# Designing a minibinder against an archaeal Gins51 protein

Our target is the Gins51 C-terminal domain-containing protein from Archaea.

Target sequence: MPTIYDEAFEAWRRELRWRELQPLDPDFFKRIAAHVRQLREAQRNLDAKSLKASILEEETRRLQPLLRHLVSTRLEKIIRASRLNQPVSVSVAEKWVLDQLSGVSRYVERLEHDLVQGVEPQVSPEPDGGGGVLVRFVKDVPAIMGVDLRTHGPFLKEDVADLPSENAASLIRQGLAVEIRTPIRENG

Starting binder: MEISDEEFRRFAAEFYRILEENPDLRAEFYRKFGEENFYHGIHFFAGIARKHPGMPLEDLLREFLRLI

This is the structural model for those sequences.
């Protein structure tokens, strides 16, 4: 059997056998896509009735449902792990899925919280709902009600807190706090 | 194209007869697919054989094993 086809078949069989998401080389889907392209190109150069053309066609025919099932099965496991806050290791092609699922999870948690508090649901979630703004207080500040409907503080001079961006901006404008930036590579 | 269970059983019966009669082909098939992937190999070959009904199955198997 071709080495790449063999690898795909074994990955598929292993994924069906075990409940947990199985290890997969980070570039596996890239390599499979290249292999499928090579099969299609090779088929165009062969007599369609030849045995060799039949072999390539059969490999392509079997890869299609196998890859569809493999991708679908892995997606279900990724979704389950994300819902349960279980860490998983995914291929490069699947990393975007994890990022999107994290955002969905944060929105659902906020929705549940808002409903219990009688707050009308937001229809346009913030693009990066995970981060507040880190500030250092330069004066004592009494407890405040945040835009997140949570009480923050009271704070003493030199306290550090992670606040919703709107609340932090207000405190900075009033001269009560200064923003602390972490030196991570970035865009302003 | 789907192969019925009955069609596959008839194919498999002839396939196993050929392997029993030809130890060299049995050894080569196991070398190419291994014991773990043996049934997968049979189904792969069955899919090809359906497209070449005019060639005797033993001759087709020999050529198939040479090409893979």
């Amino acid at each position: 059997m071709p080495t790449i086809y063999d690898e795909a078949f074994e990955a598929w069989r292993r994924e069906l056998r075990w409940r947990e998401l199985q290890p997969l080389d980070p570039d596996f889907f890239k390599r499979i896509a290249a292999h499928v392209r090579q099969l299609r190109e090779a088929q165009r150069n062969l007599d369609a009735k030849s045995l060799k053309a039949s072999i390539l066609e059969e490999e392509t025919r079997r890869l299609q449902p196998l890859l569809r099932h493999l991708v679908s099965t892995r997606l279900e496991k990724i979704i389950r792990a994300s819902r349960l806050n279980q860490p998983v290791s995914v291929s490069v092609a699947e990393k975007w899925v994890l990022d999107q699922l994290s955002g969905v999870s944060r929105y659902v948690e906020r929705l549940e919280h808002d409903l219990v508090q009688g707050v009308e649901p937001q229809v346009s979630p913030e693009p990066d709902g995970g981060g507040g703004v880190l500030v250092r207080f330069v004066k004592d500040v009494p407890a405040i009600m945040g835009v997140d409907l949570r009480t923050h503080g009271p704070f003493l001079k030199e306290d550090v807190a992670d606040l919703p961006s709107e609340n932090a901006a207000s405190l900075i404008r009033q001269g009560l706090a200064v923003e602390i930036r972490t030196p991570i590579r970035e865009n302003g | 194209m789907e192969i019925s269970d009955e069609e596959f059983r008839r194919f498999a019966a002839e396939f196993y007869r050929i392997l029993e009669e030809n130890p060299d082909l049995r050894a080569e098939f196991y070398r190419k697919f291994g014991e773990e992937n043996f049934y997968h190999g049979i189904h792969f070959f069955a899919g090809i054989a359906r497209k070449h009904p005019g060639m005797p199955l033993e001759d087709l198997l020999r050529e198939f094993l040479r090409l893979i």

Every structure and binding effect we discuss is computed rather than measured.

## Design 1: F44M

The F44M variant will, by our prediction, lose affinity for the target. In the binder's third helix, F44 lies against target M1, Y5, E58, E59 and R62. Methionine keeps only the glutamates, so a slim, flexible chain seems a poor substitute for a broad ring. The starting binder remains our working design.

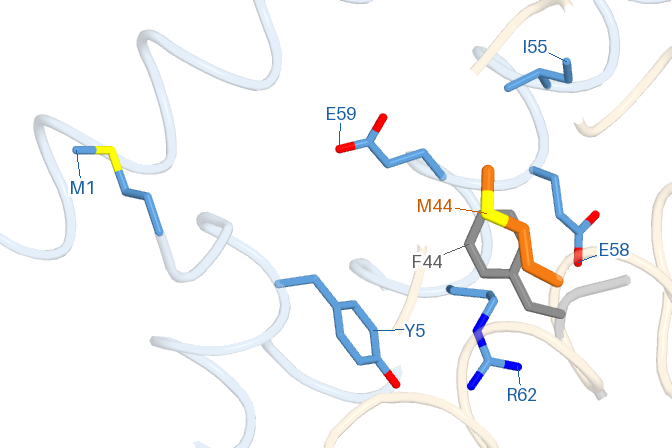
F44M beside target M1, Y5, I55, E58, E59 and R62, with the old side chain gray, the new one orange and target residues blue. The close-ups each come from a single predicted structure, whose polar contacts are dashed; some don't hold up in repeat predictions, and the text doesn't count them.

## Design 2: H40N, G47V and I48V

This variant, with all three edits in helix 3, is expected to bind more tightly than the working design. Binder G47 only grazes target E58, whereas valine supplies a side chain to rest against it. Binder V48 keeps isoleucine's contacts with target S54, I55 and E58, while N40 gives up histidine's hydrogen bond to target Y5.

The added packing at 47 is a tempting explanation, but the edits come together and we cannot divide the credit. We carry all three forward.

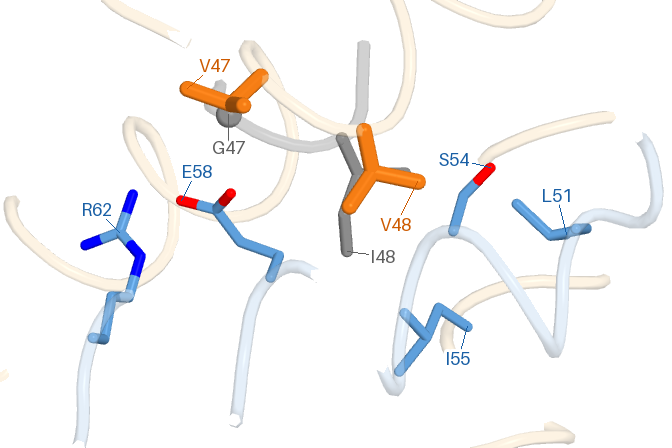
I48V and G47V with target L51, S54, I55, E58 and R62.

## Design 3: M1Q, V48L and H52L

Our model suggests that these edits severely hinder recognition of the target. Binder H52, in the loop after helix 3, touches target S50 and L51 and hydrogen bonds to S54. Leucine cannot make that bond and keeps only L51. Binder L48 loses target E58, and the salt bridge from binder K51 to target E57 disappears.

The binder's first residue only brushes the target either way, so the damage probably comes from 48, 52 or both. We keep none of these edits.

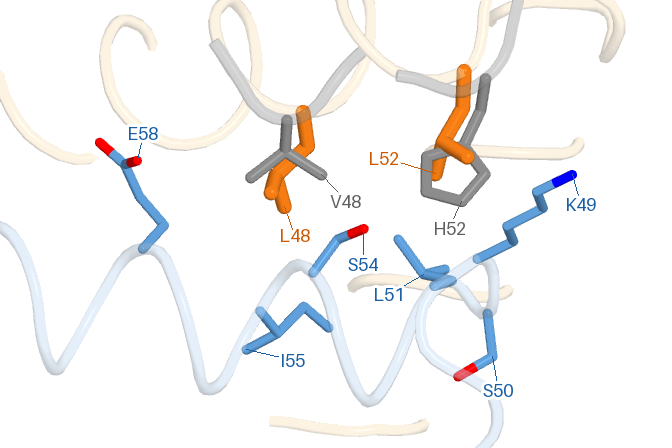
V48L and H52L with target K49, S50, L51, S54, I55 and E58.

## Design 4: M1Q, N40V and H43W

We predict that this variant will lose affinity. Along helix 3, binder V40 makes closer contact with target F9, but W43 loses the hydrogen bonding that H43 has with target R62. At the binder's tip, Q1 finds no lasting partner. Extra hydrophobic contact may not repay the lost polar bonds, and we leave these edits behind.

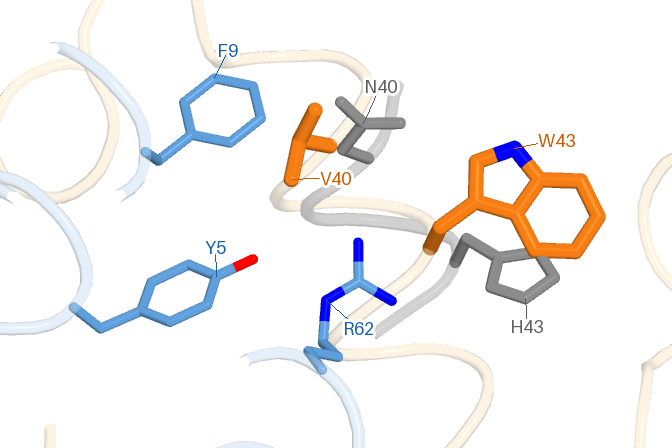
N40V and H43W with target Y5, F9 and R62.

## Design 5: R10A

The R10A variant should, by our calculation, bind about as well as the working design. This position is in the binder's first helix, where neither arginine nor alanine holds a contact with the target, so there is presumably little to gain or lose. We keep R10.

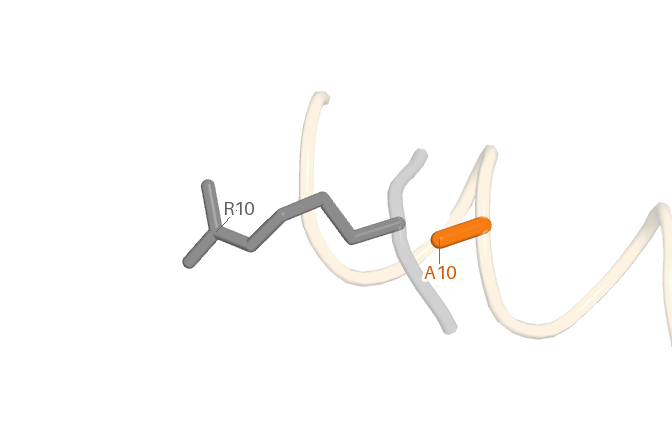
R10A, with no target residue near enough to show.

## Design 6: M1E, F33I and V48Y

Our model suggests that this combination greatly hinders recognition. In the working design, the binder's M1 skims target R61, its loop residue F33 touches target M1, and V48 nestles against target S54, I55 and E58.

The variant cannot be placed reliably, so we have no new contacts to read. Tyrosine may be too bulky for valine's place, but that is a guess. The working design stands.

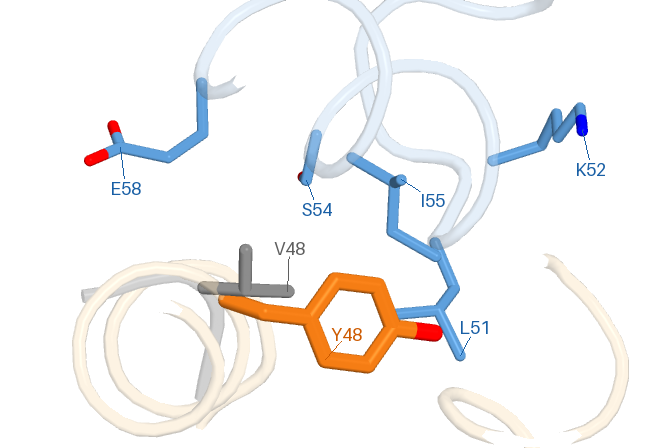
V48Y, with the variant overlaid on the earlier pose beside target L51, K52, S54, I55 and E58.

## Design 7: F44M

On this newer background, we predict that F44M will again lose affinity. Methionine retains target E58, E59 and R62 but lets go of target M1 and I55. Binder F33 and N37 also lose their packing. As before, the ring appears to reach hydrophobic surface that methionine misses, and we keep F44.

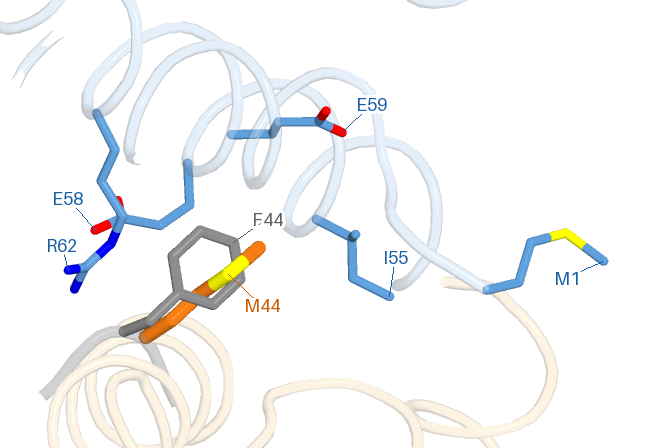
F44M with target M1, I55, E58, E59 and R62.

## Design 8: F44V, E63K and L67T

This variant is expected to bind far less tightly than the working design. It removes the binder's ring at 44 and, in helix 4, reverses the charge of E63, which lies against target L51. It also puts a small polar residue in place of binder L67, which covers target L51, K52 and I55.

No trustworthy arrangement of the complex emerges, so lost hydrophobic packing is only a plausible cause. We discard the edits.

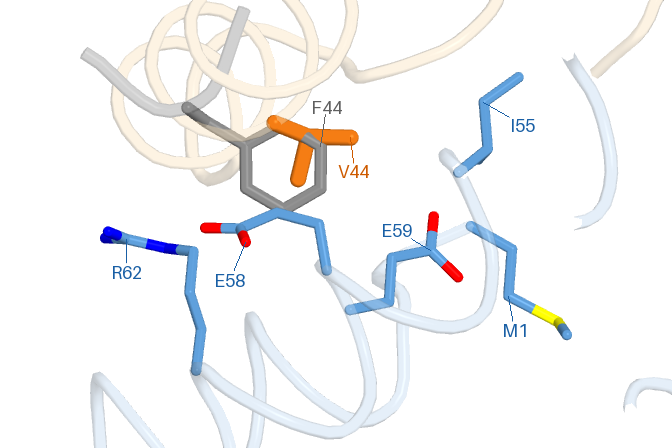
F44V with target M1, I55, E58, E59 and R62.

## Design 9: N37L

Our model suggests that N37L has little effect on recognition. In helix 3, binder N37 currently leans on target F9 without a hydrogen bond. Leucine keeps that contact and adds target D6, while binder H52 loses its packing against target S54. These changes may roughly cancel, and N37 stays.

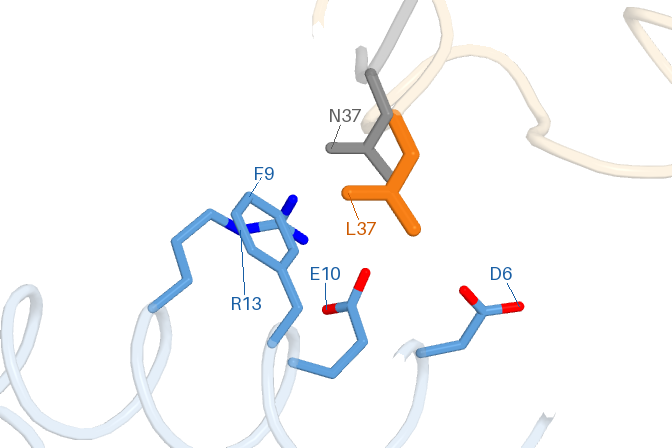
N37L with target D6, F9, E10 and R13.

## Design 10: I68W

The I68W variant will, we predict, keep roughly the affinity of the working design. At the binder's C terminus, isoleucine touches target I55. Tryptophan also reaches target Y5 and hydrogen bonds to target E59.

Why no gain? Binder F33 loses target M1 and binder E63 loses target L51, which may offset the new contacts. We keep I68.

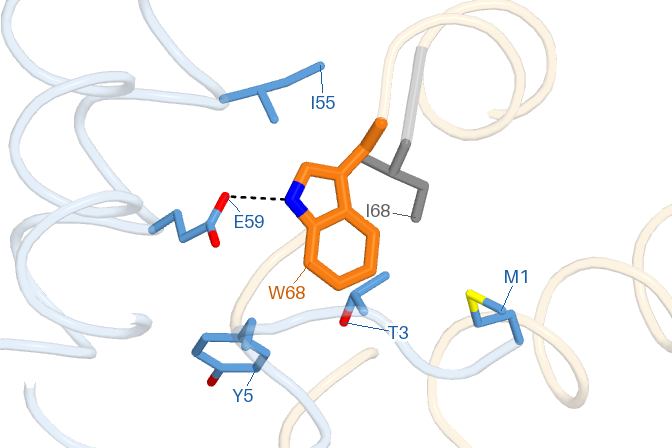
I68W with target M1, T3, Y5, I55 and E59.

## Design 11: H43E, V48H and H52D

This variant should bind much less tightly, according to the prediction. The binder adopts a different pose. Its residue 43 trades hydrogen bonding with target R62 for contact with target K52, and neither H48 nor D52 stays in touch with the target.

Adding acids near a helix rich in glutamates, while making a hydrophobic position polar, plausibly disfavors the original fit. We take none of this forward.

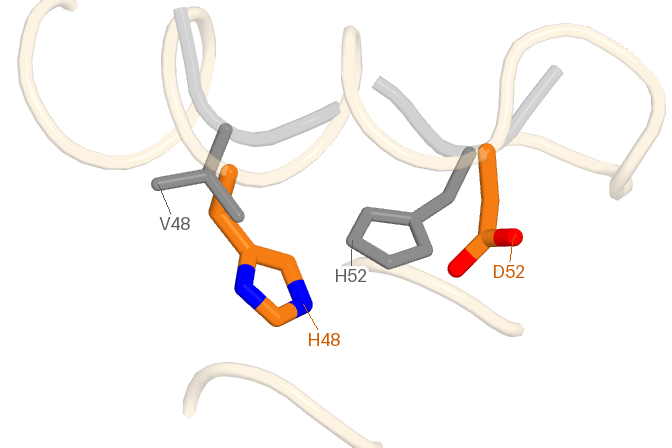
H52D and V48H, with the old binder overlaid on the new pose and no target residue near enough to show.

## Design 12: F44Q

Our model suggests that F44Q strongly hinders recognition. Glutamine keeps target E58 and R62, even hydrogen bonding to the latter, but loses target M1, I55 and E59. The backbone hydrogen bond between binder H43 and target R62 also goes. A new polar bond apparently cannot replace the ring's broad packing, so F44 remains.

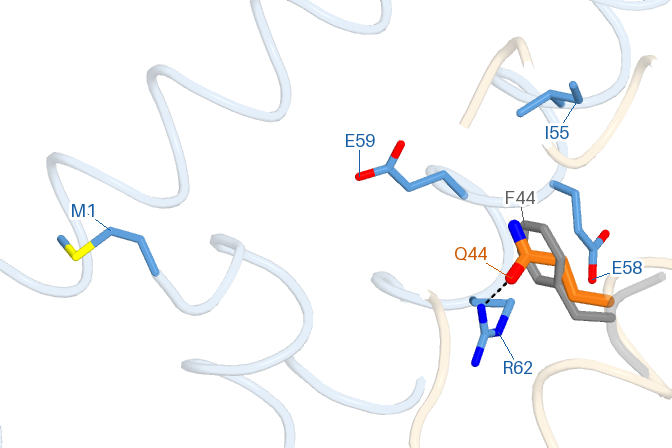
F44Q with target M1, I55, E58, E59 and R62.

## Design 13: G34S

We predict that the G34S variant will gain affinity. In the loop before helix 3, binder G34 has no lasting target contact. Serine hydrogen bonds to target D6 and E10, with a backbone hydrogen bond to D6 as well. Its small hydroxyl is a natural donor for these carboxylates.

The neighbors adjust too: binder K32 meets target T3, F33 moves from target M1 to Y5, and N37 hydrogen bonds to target D6. Serine seems to anchor this whole stretch, and it joins the working design.

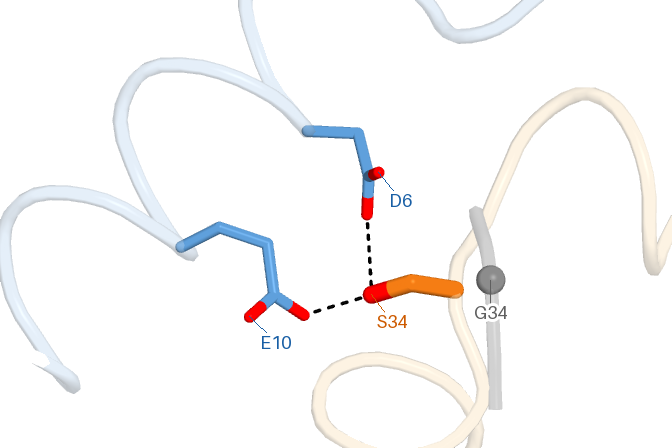
G34S with target D6 and E10, the old binder overlaid on the new pose.

## Design 14: F44M

With S34 in place, the F44M variant is expected to bind far less tightly than the working design. Methionine keeps target Y5, E58 and R62 but loses E59. Binder N40 also slips off target F9, and binder L67 off target L51.

Contacts form elsewhere, so these losses do not fully explain the size of the drop. Its direction agrees with every other replacement at 44, and we keep the ring.

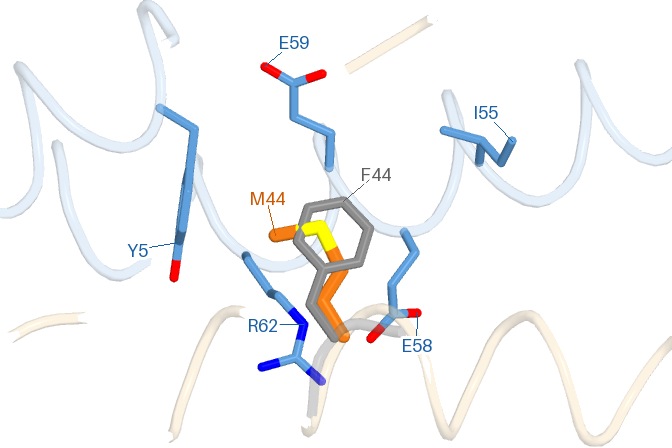
F44M with target Y5, I55, E58, E59 and R62.

## Design 15: I3V, M55V and L67V

Our model suggests that these edits leave recognition essentially unchanged. Binder loop positions 3 and 55 do not engage the target before or after. In helix 4, V67 holds target K52 and I55 but releases L51, which binder E63 picks up, perhaps in compensation.

Notice that binder K51 loses its salt bridge to target E57, so that bridge may be dispensable. The working design stays as it is.

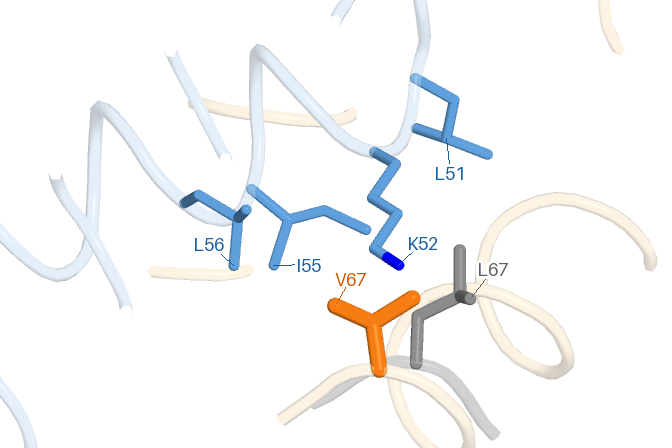
L67V with target L51, K52, I55 and L56.

## Design 16: N37I

The N37I variant will, by our prediction, lose affinity. Isoleucine touches target D6 and F9 but cannot make asparagine's hydrogen bond to D6, and binder K32 loses target T3.

Recall that leucine is tolerated here in design 9, where there is no such bond to lose. That may explain the difference, though isoleucine's branching close to the helix backbone could also matter. We keep N37.

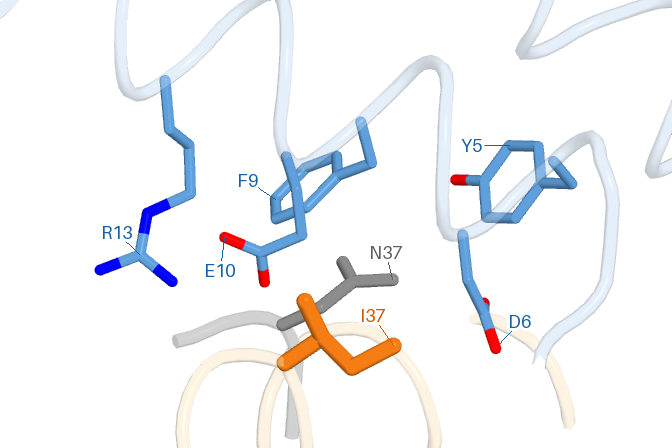
N37I with target Y5, D6, F9, E10 and R13.

## What this target wants

The best design overall is design 13, which carries G34S, H40N, G47V and I48V and is predicted to bind far better than the starting binder.

Its sequence: MEISDEEFRRFAAEFYRILEENPDLRAEFYRKFSEENFYNGIHFFAVVARKHPGMPLEDLLREFLRLI

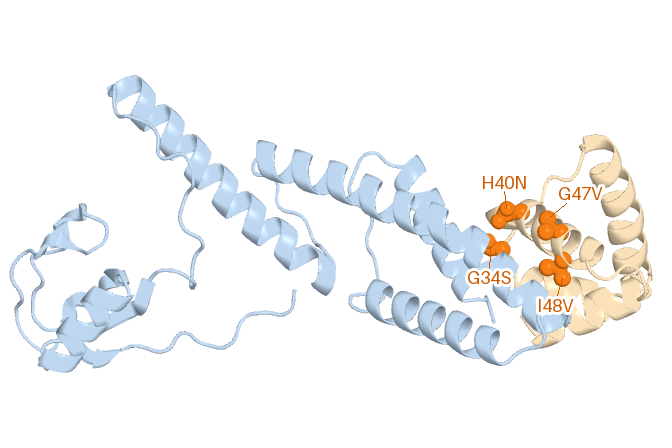
The whole final complex, with the target pale blue, the binder pale orange and side chains changed from the start as orange spheres.

The predictions favor phenylalanine at binder position 44, spread across target Y5, E58, E59 and R62. Beside it they favor compact hydrophobic residues, with V47 and V48 against target E58 and its neighbors, although those edits are tested only together with H40N. Binder L60, F64, L67 and I68 cover the target's hydrophobic L51 and I55, with some latitude in size at 67 and 68.

Around this center, they favor hydrogen bonding side chains: binder S34 for target D6 and E10, N37 for target D6, N40 for target Y5 and R62, H43 for target R62, and H52 for target S54. Binder E36 adds a salt bridge to target R13.

They disfavor methionine or glutamine at 44, and isoleucine at 37 when asparagine bonds to the target. On the less direct evidence of combined edits, they also argue against enlarging residue 48 or replacing the histidines at 43 and 52.